The starting design is a nanobody that sits against helices and a strand of its target, an antibiotic biosynthesis monooxygenase from Alphaproteobacteria.

Target: MTKHTIETVIFRLNDGVSQQEFAKLAHSINDFVAKRDGFIARRLSSSDDGLWIEHVEWATHDAAMAAAAAIENEPGLEPVMKAIDGATLKMHHTALEVSVN

Starting design: ELQLVESGGGLVQAGGSLTVSCAASGRTFFIQIMGWSRQAPGKERELVAGINKDGDTYYADSVKGRFTISRDNAKNTLYLQMNSLKPEDTAMYYCAATFDLSLRGTSVSDYDYWGQGTQVTVSG

Predicted structure:
């Protein structure tokens, strides 16, 4: 049986982008992931000192990878991508081992 | 679309040095691990070196101590400094990347994106 895949993205924002502004921009990613096969859940959080953590649950590793490939061509995501300091971005894909609802 | 373009290959005599480069363009801030592989005629592609975003490196035993991988994140460029070159280092050298920092980066199968390659030929 294939375990769900957790995509964790950790990043900071470029200068001049507030946390409130970024949260609004980040809604554009909701529309993208919601239409992808295998999408289960997304949570985006931040700390007071400007660390952001993206947590996306996918049904399979292949679904996560297909979404990563498709996002390159998704119209409307440039503003959210330009807000992120890419040098700080770290991305992990891990097998979901424990979940409690 | 992520694009990887290698350059800097050429002919070098045994014992010499050469640096190959890989320019990444497109969705480069998703890149977590980059690596170099090589393929000599009639042989399988071999992962030679890898480097992740934290700066951790991997080297195949055949090149350890002679080759140095490095990455300039500001320029989105990967380098392989090759010293003490031997005729058996002759191969097409390929740049590779993956978006997944959870991988070790020690196997060709860890990499999803590949360049077209640059030829390195070691004479003598």
């Amino acid at each position: 049986m294939t375990k769900h895949t957790i995509e964790t993205v950790i990043f900071r924002l470029n200068d001049g982008v507030s946390q409130q502004e970024f949260a609004k921009l980040a809604h554009s990613i909701n529309d993208f992931v919601a239409k992808r096969d295998g999408f289960i859940a997304r949570r985006l959080s931040s700390s007071d000192d400007g660390l952001w953590i993206e947590h996306v649950e996918w049904a399979t590793h292949d679904a996560a990878m297909a979404a990563a490939a498709a996002i390159e061509n998704e119209p409307g995501l440039e503003p959210v991508m330009k807000a992120i300091d890419g040098a700080t971005l770290k991305m992990h894909h891990t097998a979901l081992e424990v979940s409690v609802n | 679309e992520l694009q990887l373009v290698e350059s800097g290959g050429g002919l070098v005599q045994a014992g010499g040095s050469l640096t190959v480069s890989c320019a990444a363009s497109g969705r480069t801030f998703f890149i977590q691990i980059m690596g170099w592989s090589r393929q000599a005629p009639g042989k399988e592609r071999e992962l030679v070196a890898g480097i992740n975003k934290d700066g951790d490196t991997y080297y195949a035993d055949s090149v350890k101590g002679r080759f140095t991988i490095s990455r300039d994140n500001a320029k989105n460029t990967l380098y392989l400094q090759m010293n003490s070159l031997k005729p058996e280092d002759t191969a097409m050298y390929y740049c590779a990347a993956t978006f997944d920092l959870s991988l070790r980066g020690t196997s060709v199968s860890d990499y999803d994106y590949w360049g077209q390659g640059t030829q390195v030929t070691v004479s003598g």

The binder's CDR1 lays Phe29 and Phe30 on a hydrophobic patch around target Met81 and Leu89, while CDR2 and CDR3 hydrogen-bond to the target backbone between Gly86 and His93. Numbering is sequential along each chain, not by an antibody scheme. Every structure and effect described here is predicted by computer rather than measured. Each design is made from and compared with the template, meaning the best design so far.

Problem 1. Binder Phe29 rests on the hydrophobic patch, Asp100 and Ser102 hydrogen-bond to the backbone of target His93, and Tyr113 grazes target Ala69. What does Phe29Asn + Asp100Asn + Ser102Val + Tyr113Ser do?

Solution. The calculation strongly disfavors it and finds no reliable placement. A polar group on the patch and the loss of serine's hydroxyl may both hurt, but the changes cannot be separated.

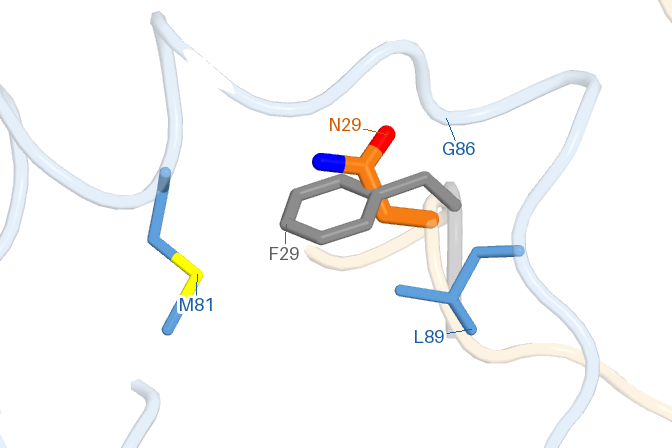
Phe29Asn, overlaid on the template's pose by target Met81, Gly86 and Leu89, with the old side chain gray, the new orange and target residues blue. Here and below, any dashes link polar atoms that lie close in one sampled model; the text counts only contacts that most of the models share.

Problem 2. Binder Arg27 lies against target Glu72, and Lys53 hydrogen-bonds to the backbone of target Gly86 and Leu89. How does Arg27Lys + Lys53His fare?

Solution. It is disfavored, and its position on the target is uncertain. Histidine may be too short to replace lysine's bonds, though either change could be responsible.

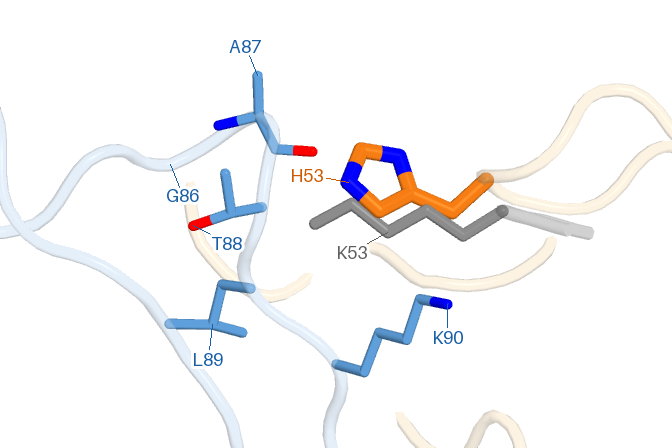
Lys53His beside target Gly86 through Lys90.

Problem 3. Binder Phe29 covers the patch, Asp100 and Ser102 bond to target His93, and Asp112 brushes target Met65. What follows from Phe29Pro + Asp100Asn + Ser102Ile + Asp112Pro?

Solution. This design is heavily disfavored, with no dependable pose. Proline restricts the backbone, so distorted loops are one possible cause.

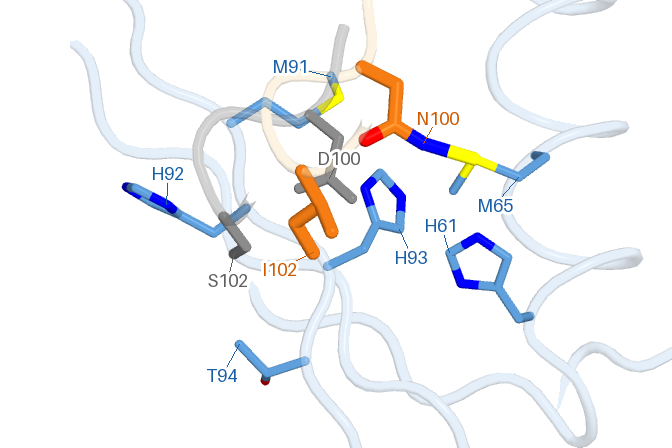
Ser102Ile and Asp100Asn near target His61, Met65 and His93.

Problem 4. Binder Arg27 touches target Glu72, while Phe29 contacts target Met81, Gly86 and Leu89. What happens with Arg27His + Phe29Met?

Solution. The calculation strongly favors the pair, which becomes the template. His27 still lies against Glu72 and now hydrogen-bonds to it through both side chain and backbone, while Met29 rests on Met81 and Gly86. The added bonds, methionine's flexibility or both may account for the gain.

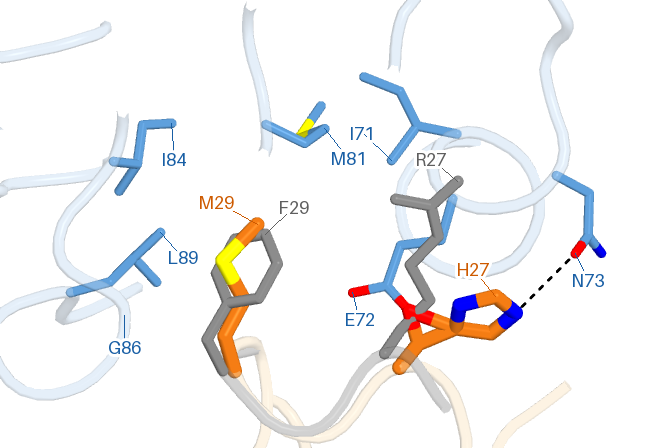
Phe29Met and Arg27His with target Glu72, Met81, Gly86 and Leu89.

Problem 5. Binder Gln32 lies along target Lys90 and Met91 and hydrogen-bonds to the backbone of Leu89 and Met91. What is the effect of Gln32Phe?

Solution. This change alone is strongly disfavored, leaving no trustworthy pose. A phenyl ring cannot make glutamine's hydrogen bonds and probably crowds the strand.

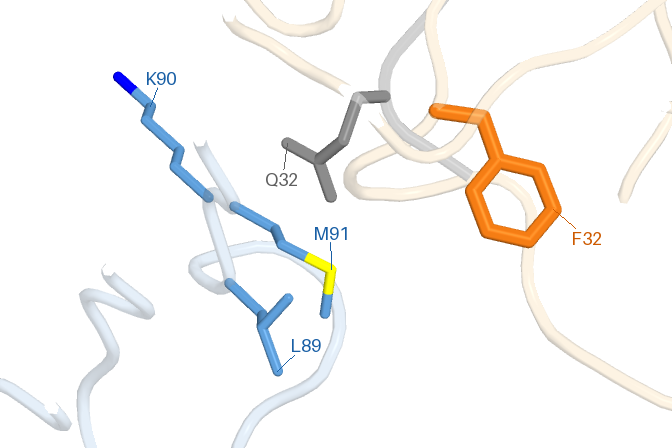
Gln32Phe, overlaid on the template's pose by target Leu89, Lys90 and Met91.

Problem 6. Binder Thr28 has no lasting target contact, whereas Asp100 touches target His93 and bonds to its backbone. How does Thr28Ile + Asp100Ile compare?

Solution. It is sharply disfavored. Ile28 makes no stable contact, and Ile100 meets target Met65 and His93 without the hydrogen bond. Binder His27 loses its backbone bond to target Glu72, and Phe30 trades target Met91 for Met81. Losing the polar group at 100 is a plausible cause.

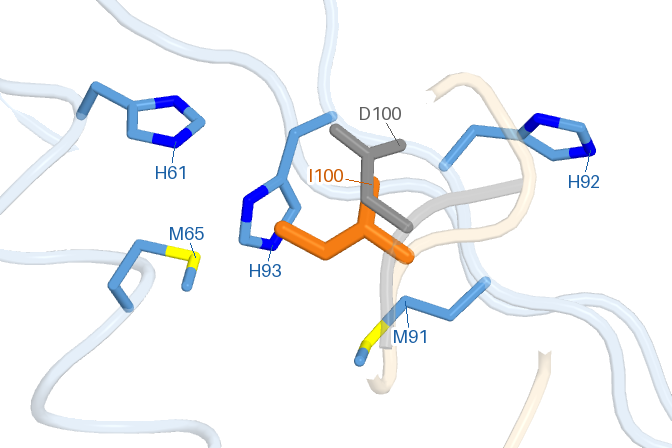
Asp100Ile among target His61, Met65 and His93.

Problem 7. Binder Phe99 touches target Ala68, and Leu101 lies over target Lys90 and His92 while bonding backbone to backbone with Met91. Binder Thr106 has no regular partner, and Asp112 skims target Met65. What about Phe99Ile + Leu101Gly + Thr106Val + Asp112His?

Solution. The calculation favors it, and all four changes enter the template. Ile99 nestles against target Met65, Met91 and His93, His112 leans on Met65, Gly101 keeps the backbone bond, and Val106 stays unengaged. Binder Ser102 gains a backbone bond to target His92, and Lys53 shifts its packing from target Leu89 to Lys90. Smaller side chains at 99 and 101 may let CDR3 settle closer to the strand.

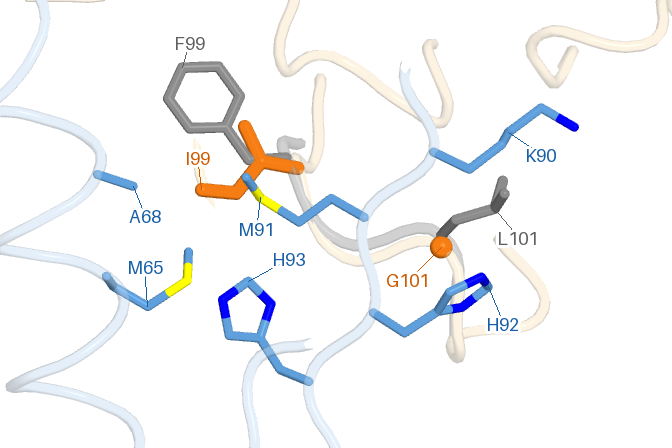
Phe99Ile and Leu101Gly with target Met65, Ala68 and Lys90 through His93.

Problem 8. Binder Ser102 bonds through its backbone to target His92 and through its hydroxyl to the His93 backbone. What does Ser102Gln do?

Solution. It is favored and joins the template. Gln102 keeps the bond to His93 and lies against both histidines, while binder Asp100 switches from the backbone of His93 to its side chain. The longer side chain apparently adds packing while remaining able to hydrogen-bond.

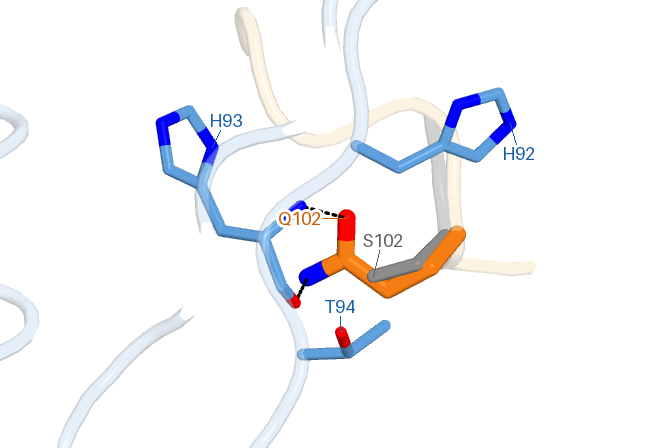
Ser102Gln beside target His92, His93 and Thr94.

Problem 9. Binder Gly26 grazes target Glu72, Lys53 bonds to target Gly86 and Leu89, Asp100 bonds to target His61 and His93, and Tyr113 has no persistent contact. How does Gly26Leu + Lys53Asp + Asp100Gly + Tyr113Arg fare?

Solution. The calculation strongly disfavors it and cannot place it reliably. Removing the hydrogen-bonding groups of Lys53 and Asp100 together could loosen two loops.

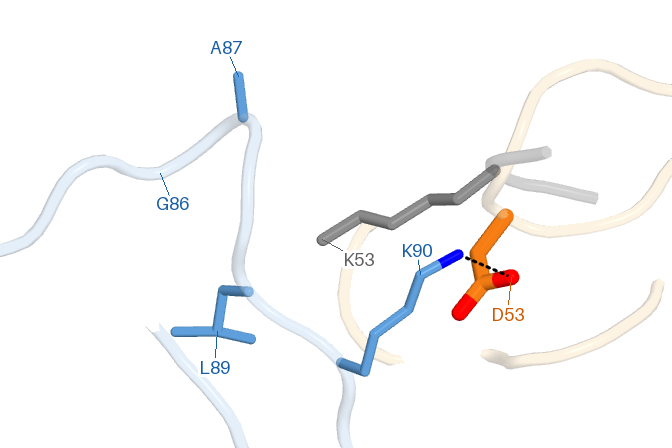
Lys53Asp near target Gly86, Leu89 and Lys90.

Problem 10. Binder Gly101 meets the target only through a backbone bond with Met91. What results from Gly101Gln?

Solution. The change is strongly disfavored. Gln101 keeps that bond and adds contact with target Lys90 and His92, but binder Asp100 loses its bond to target His61. A side chain here probably displaces the loop, so more contact need not be an advantage.

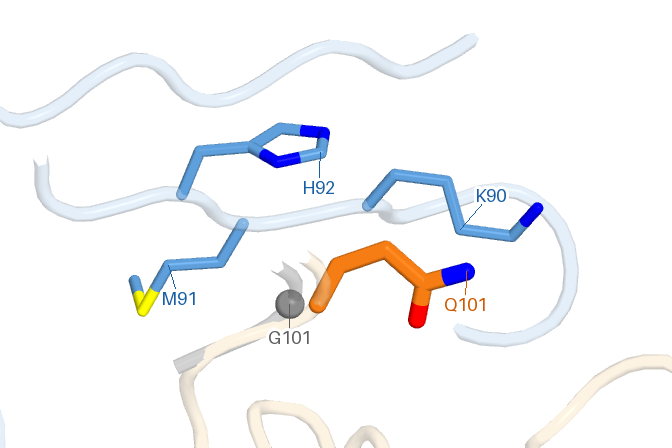
Gly101Gln against target Lys90, Met91 and His92.

Problem 11. Binder Phe30 sits among target Ala68, Ile71, Leu89 and Met91, and Ile99 among Met65, Met91 and His93. Binder Asp100 bonds to target His61 and His93, and Gly101 to Met91. What of Phe30Ile + Ile99Met + Asp100Arg + Gly101Arg?

Solution. It is heavily disfavored, and no credible pose emerges. Adjacent arginines may overcrowd CDR3, although the hydrophobic changes could also contribute.

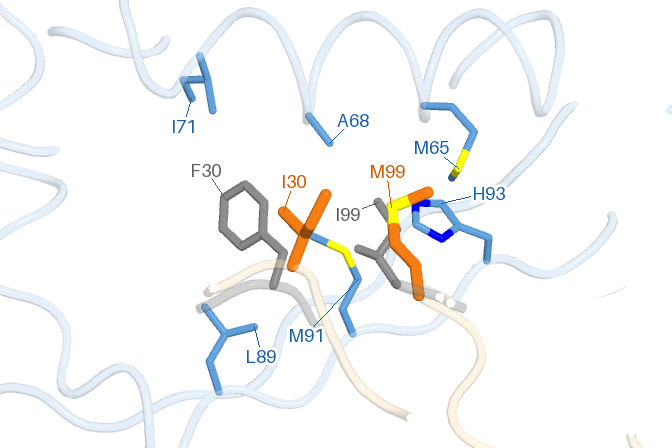
Phe30Ile and Ile99Met, overlaid on the template's pose by target Met65, Ile71 and Met91.

Problem 12. Binder Gln32 bonds to the backbone of target Leu89 and Met91, and Gly101 to that of Met91. How does Gln32Ser + Gly101Ala compare?

Solution. The calculation disfavors it by a wide margin. Ser32, presumably too short, has no stable hold on the target. Ala101 keeps the backbone bond and touches target Lys90 and His92, while binder Asp100 again loses its His61 bond, suggesting that even a methyl group disturbs the loop.

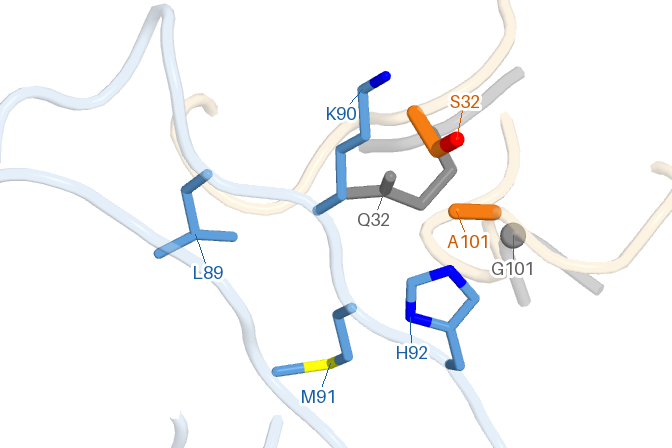
Gly101Ala and Gln32Ser along target Leu89 through His92.

Problem 13. Binder Gln32 bonds to the target backbone, and Gln102 lies against target His92 and His93, bonding to the latter. What happens with Gln32Asp + Gln102Leu?

Solution. The pair is strongly disfavored. Asp32 forms a salt bridge with target Lys90, Leu102 touches only His92, and binder Asp100 loses its bonds to both histidine partners. The new charge pair seems a poor exchange for the lost hydrogen bonds.

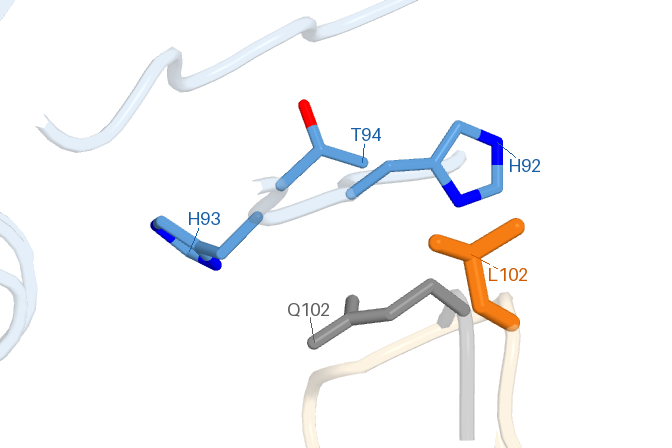
Gln102Leu beside target His92, His93 and Thr94.

Problem 14. Binder Gly26 brushes target Glu72, and Gln32 bonds to target Leu89 and Met91. What does Gly26Arg + Gln32Tyr do?

Solution. Strongly disfavored by the calculation, it has no reliable placement. As with phenylalanine, a ring at 32 probably cannot stand in for the amide, while the part played by Arg26 is unresolved.

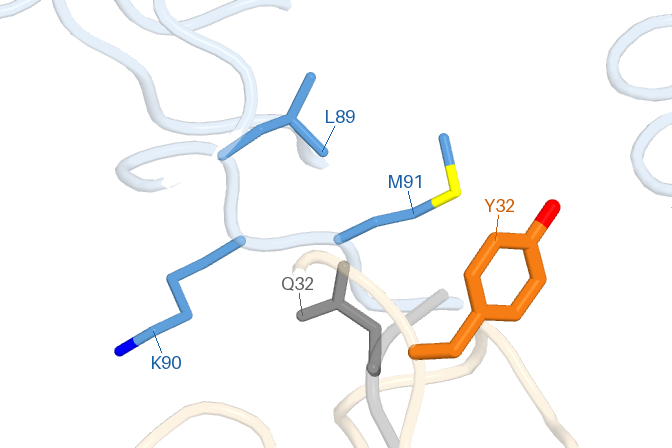
Gln32Tyr, overlaid on the template's pose by target Leu89, Lys90 and Met91.

Problem 15. Binder Met29 rests on target Met81, Gly86 and Leu89. What is the effect of Met29Leu?

Solution. Although conservative, it is strongly disfavored. Leu29 contacts Met81, Ile84 and Leu89, and binder His27 gains bonds to target Glu72 and Asn73. However, binder Gln32 loses its bond to Leu89, and Ile99 parts from target Met91 and His93. Branched leucine may seat differently and tilt the binder off the strand.

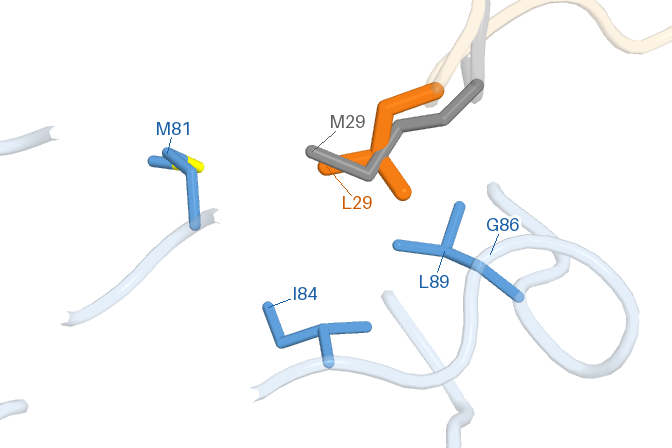
Met29Leu among target Met81, Ile84, Gly86 and Leu89.

Problem 16. Binder Gly26 skims target Glu72, and Asp100 bonds to target His61 and His93. How does Gly26Leu + Asp100Ser fare?

Solution. The calculation heavily disfavors it. Leu26 still only grazes Glu72, and Ser100 bonds to His93 alone. Binder Gln102 gains a backbone bond to target His92, but Glu1 loses one to Glu72. The missing link to His61 may again matter.

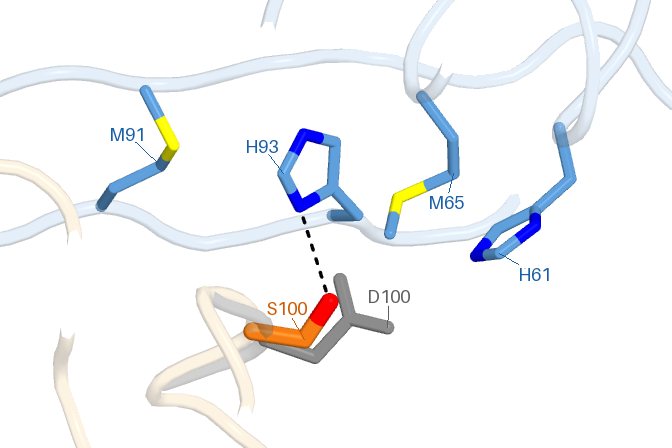
Asp100Ser near target His61, Met65 and His93.

Problem 17. Binder Lys53 bonds to the target backbone, Asp54 forms a salt bridge with target Lys90, Ile99 contacts target Met65, Met91 and His93, and Tyr113 lacks a regular partner. What follows from Lys53Arg + Asp54Arg + Ile99Pro + Tyr113Glu?

Solution. It is strongly disfavored, with its pose left uncertain. Arg54 could repel Lys90, and Pro99 could bend CDR3, but neither effect is isolated.

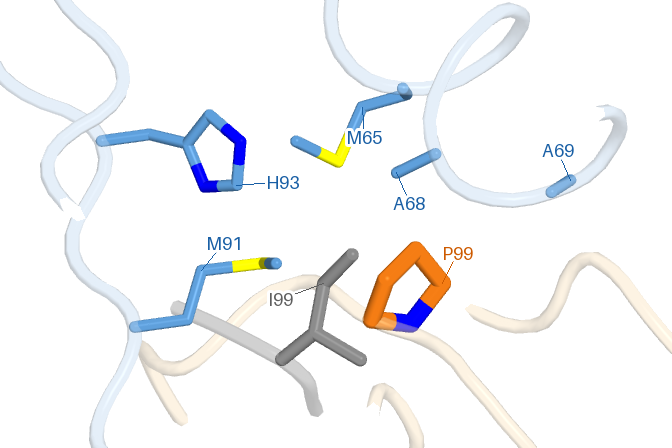
Ile99Pro with target Met65, Ala68, Met91 and His93.

The best design overall comes from Problem 8. It carries Arg27His + Phe29Met + Phe99Ile + Leu101Gly + Ser102Gln + Thr106Val + Asp112His and is strongly favored over the start by the calculation.

Final design: ELQLVESGGGLVQAGGSLTVSCAASGHTMFIQIMGWSRQAPGKERELVAGINKDGDTYYADSVKGRFTISRDNAKNTLYLQMNSLKPEDTAMYYCAATIDGQLRGVSVSDYHYWGQGTQVTVSG

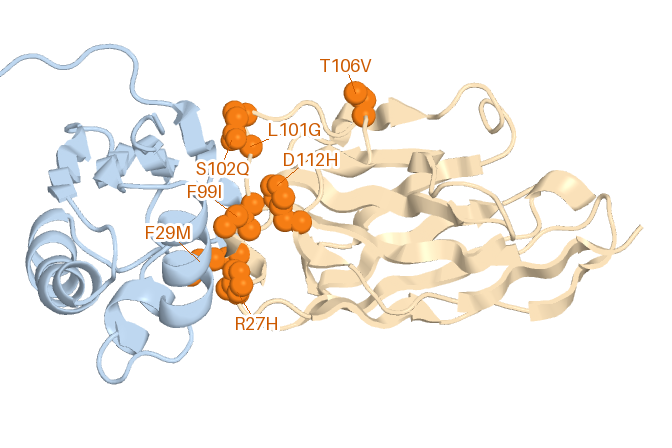
The whole final complex, with the target pale blue, the binder pale orange and side chains that differ from the start as orange spheres.

For this target, the predictions favor a binder that satisfies the exposed backbone from Gly86 to His93 and covers the hydrophobic surface beside it. The binder's backbone partners are Gln32, Lys53, Gly101 and Gln102, with an amide preferred at 32, no side chain at 101 and a long polar one at 102. Flexible Met29, aromatic Phe30 and compact Ile99 supply the packing. Around them, binder His27 meets target Glu72, Asp54 pairs with target Lys90, and Asp100 bridges target His61 and His93.

Single changes support the preferences at 29, 32, 101 and 102, while the others rest on contacts and combined changes. The predictions argue against leucine at 29, rings or short side chains at 32, replacing Asp100, adding bulk at 101 and, less certainly, prolines in the contacting loops.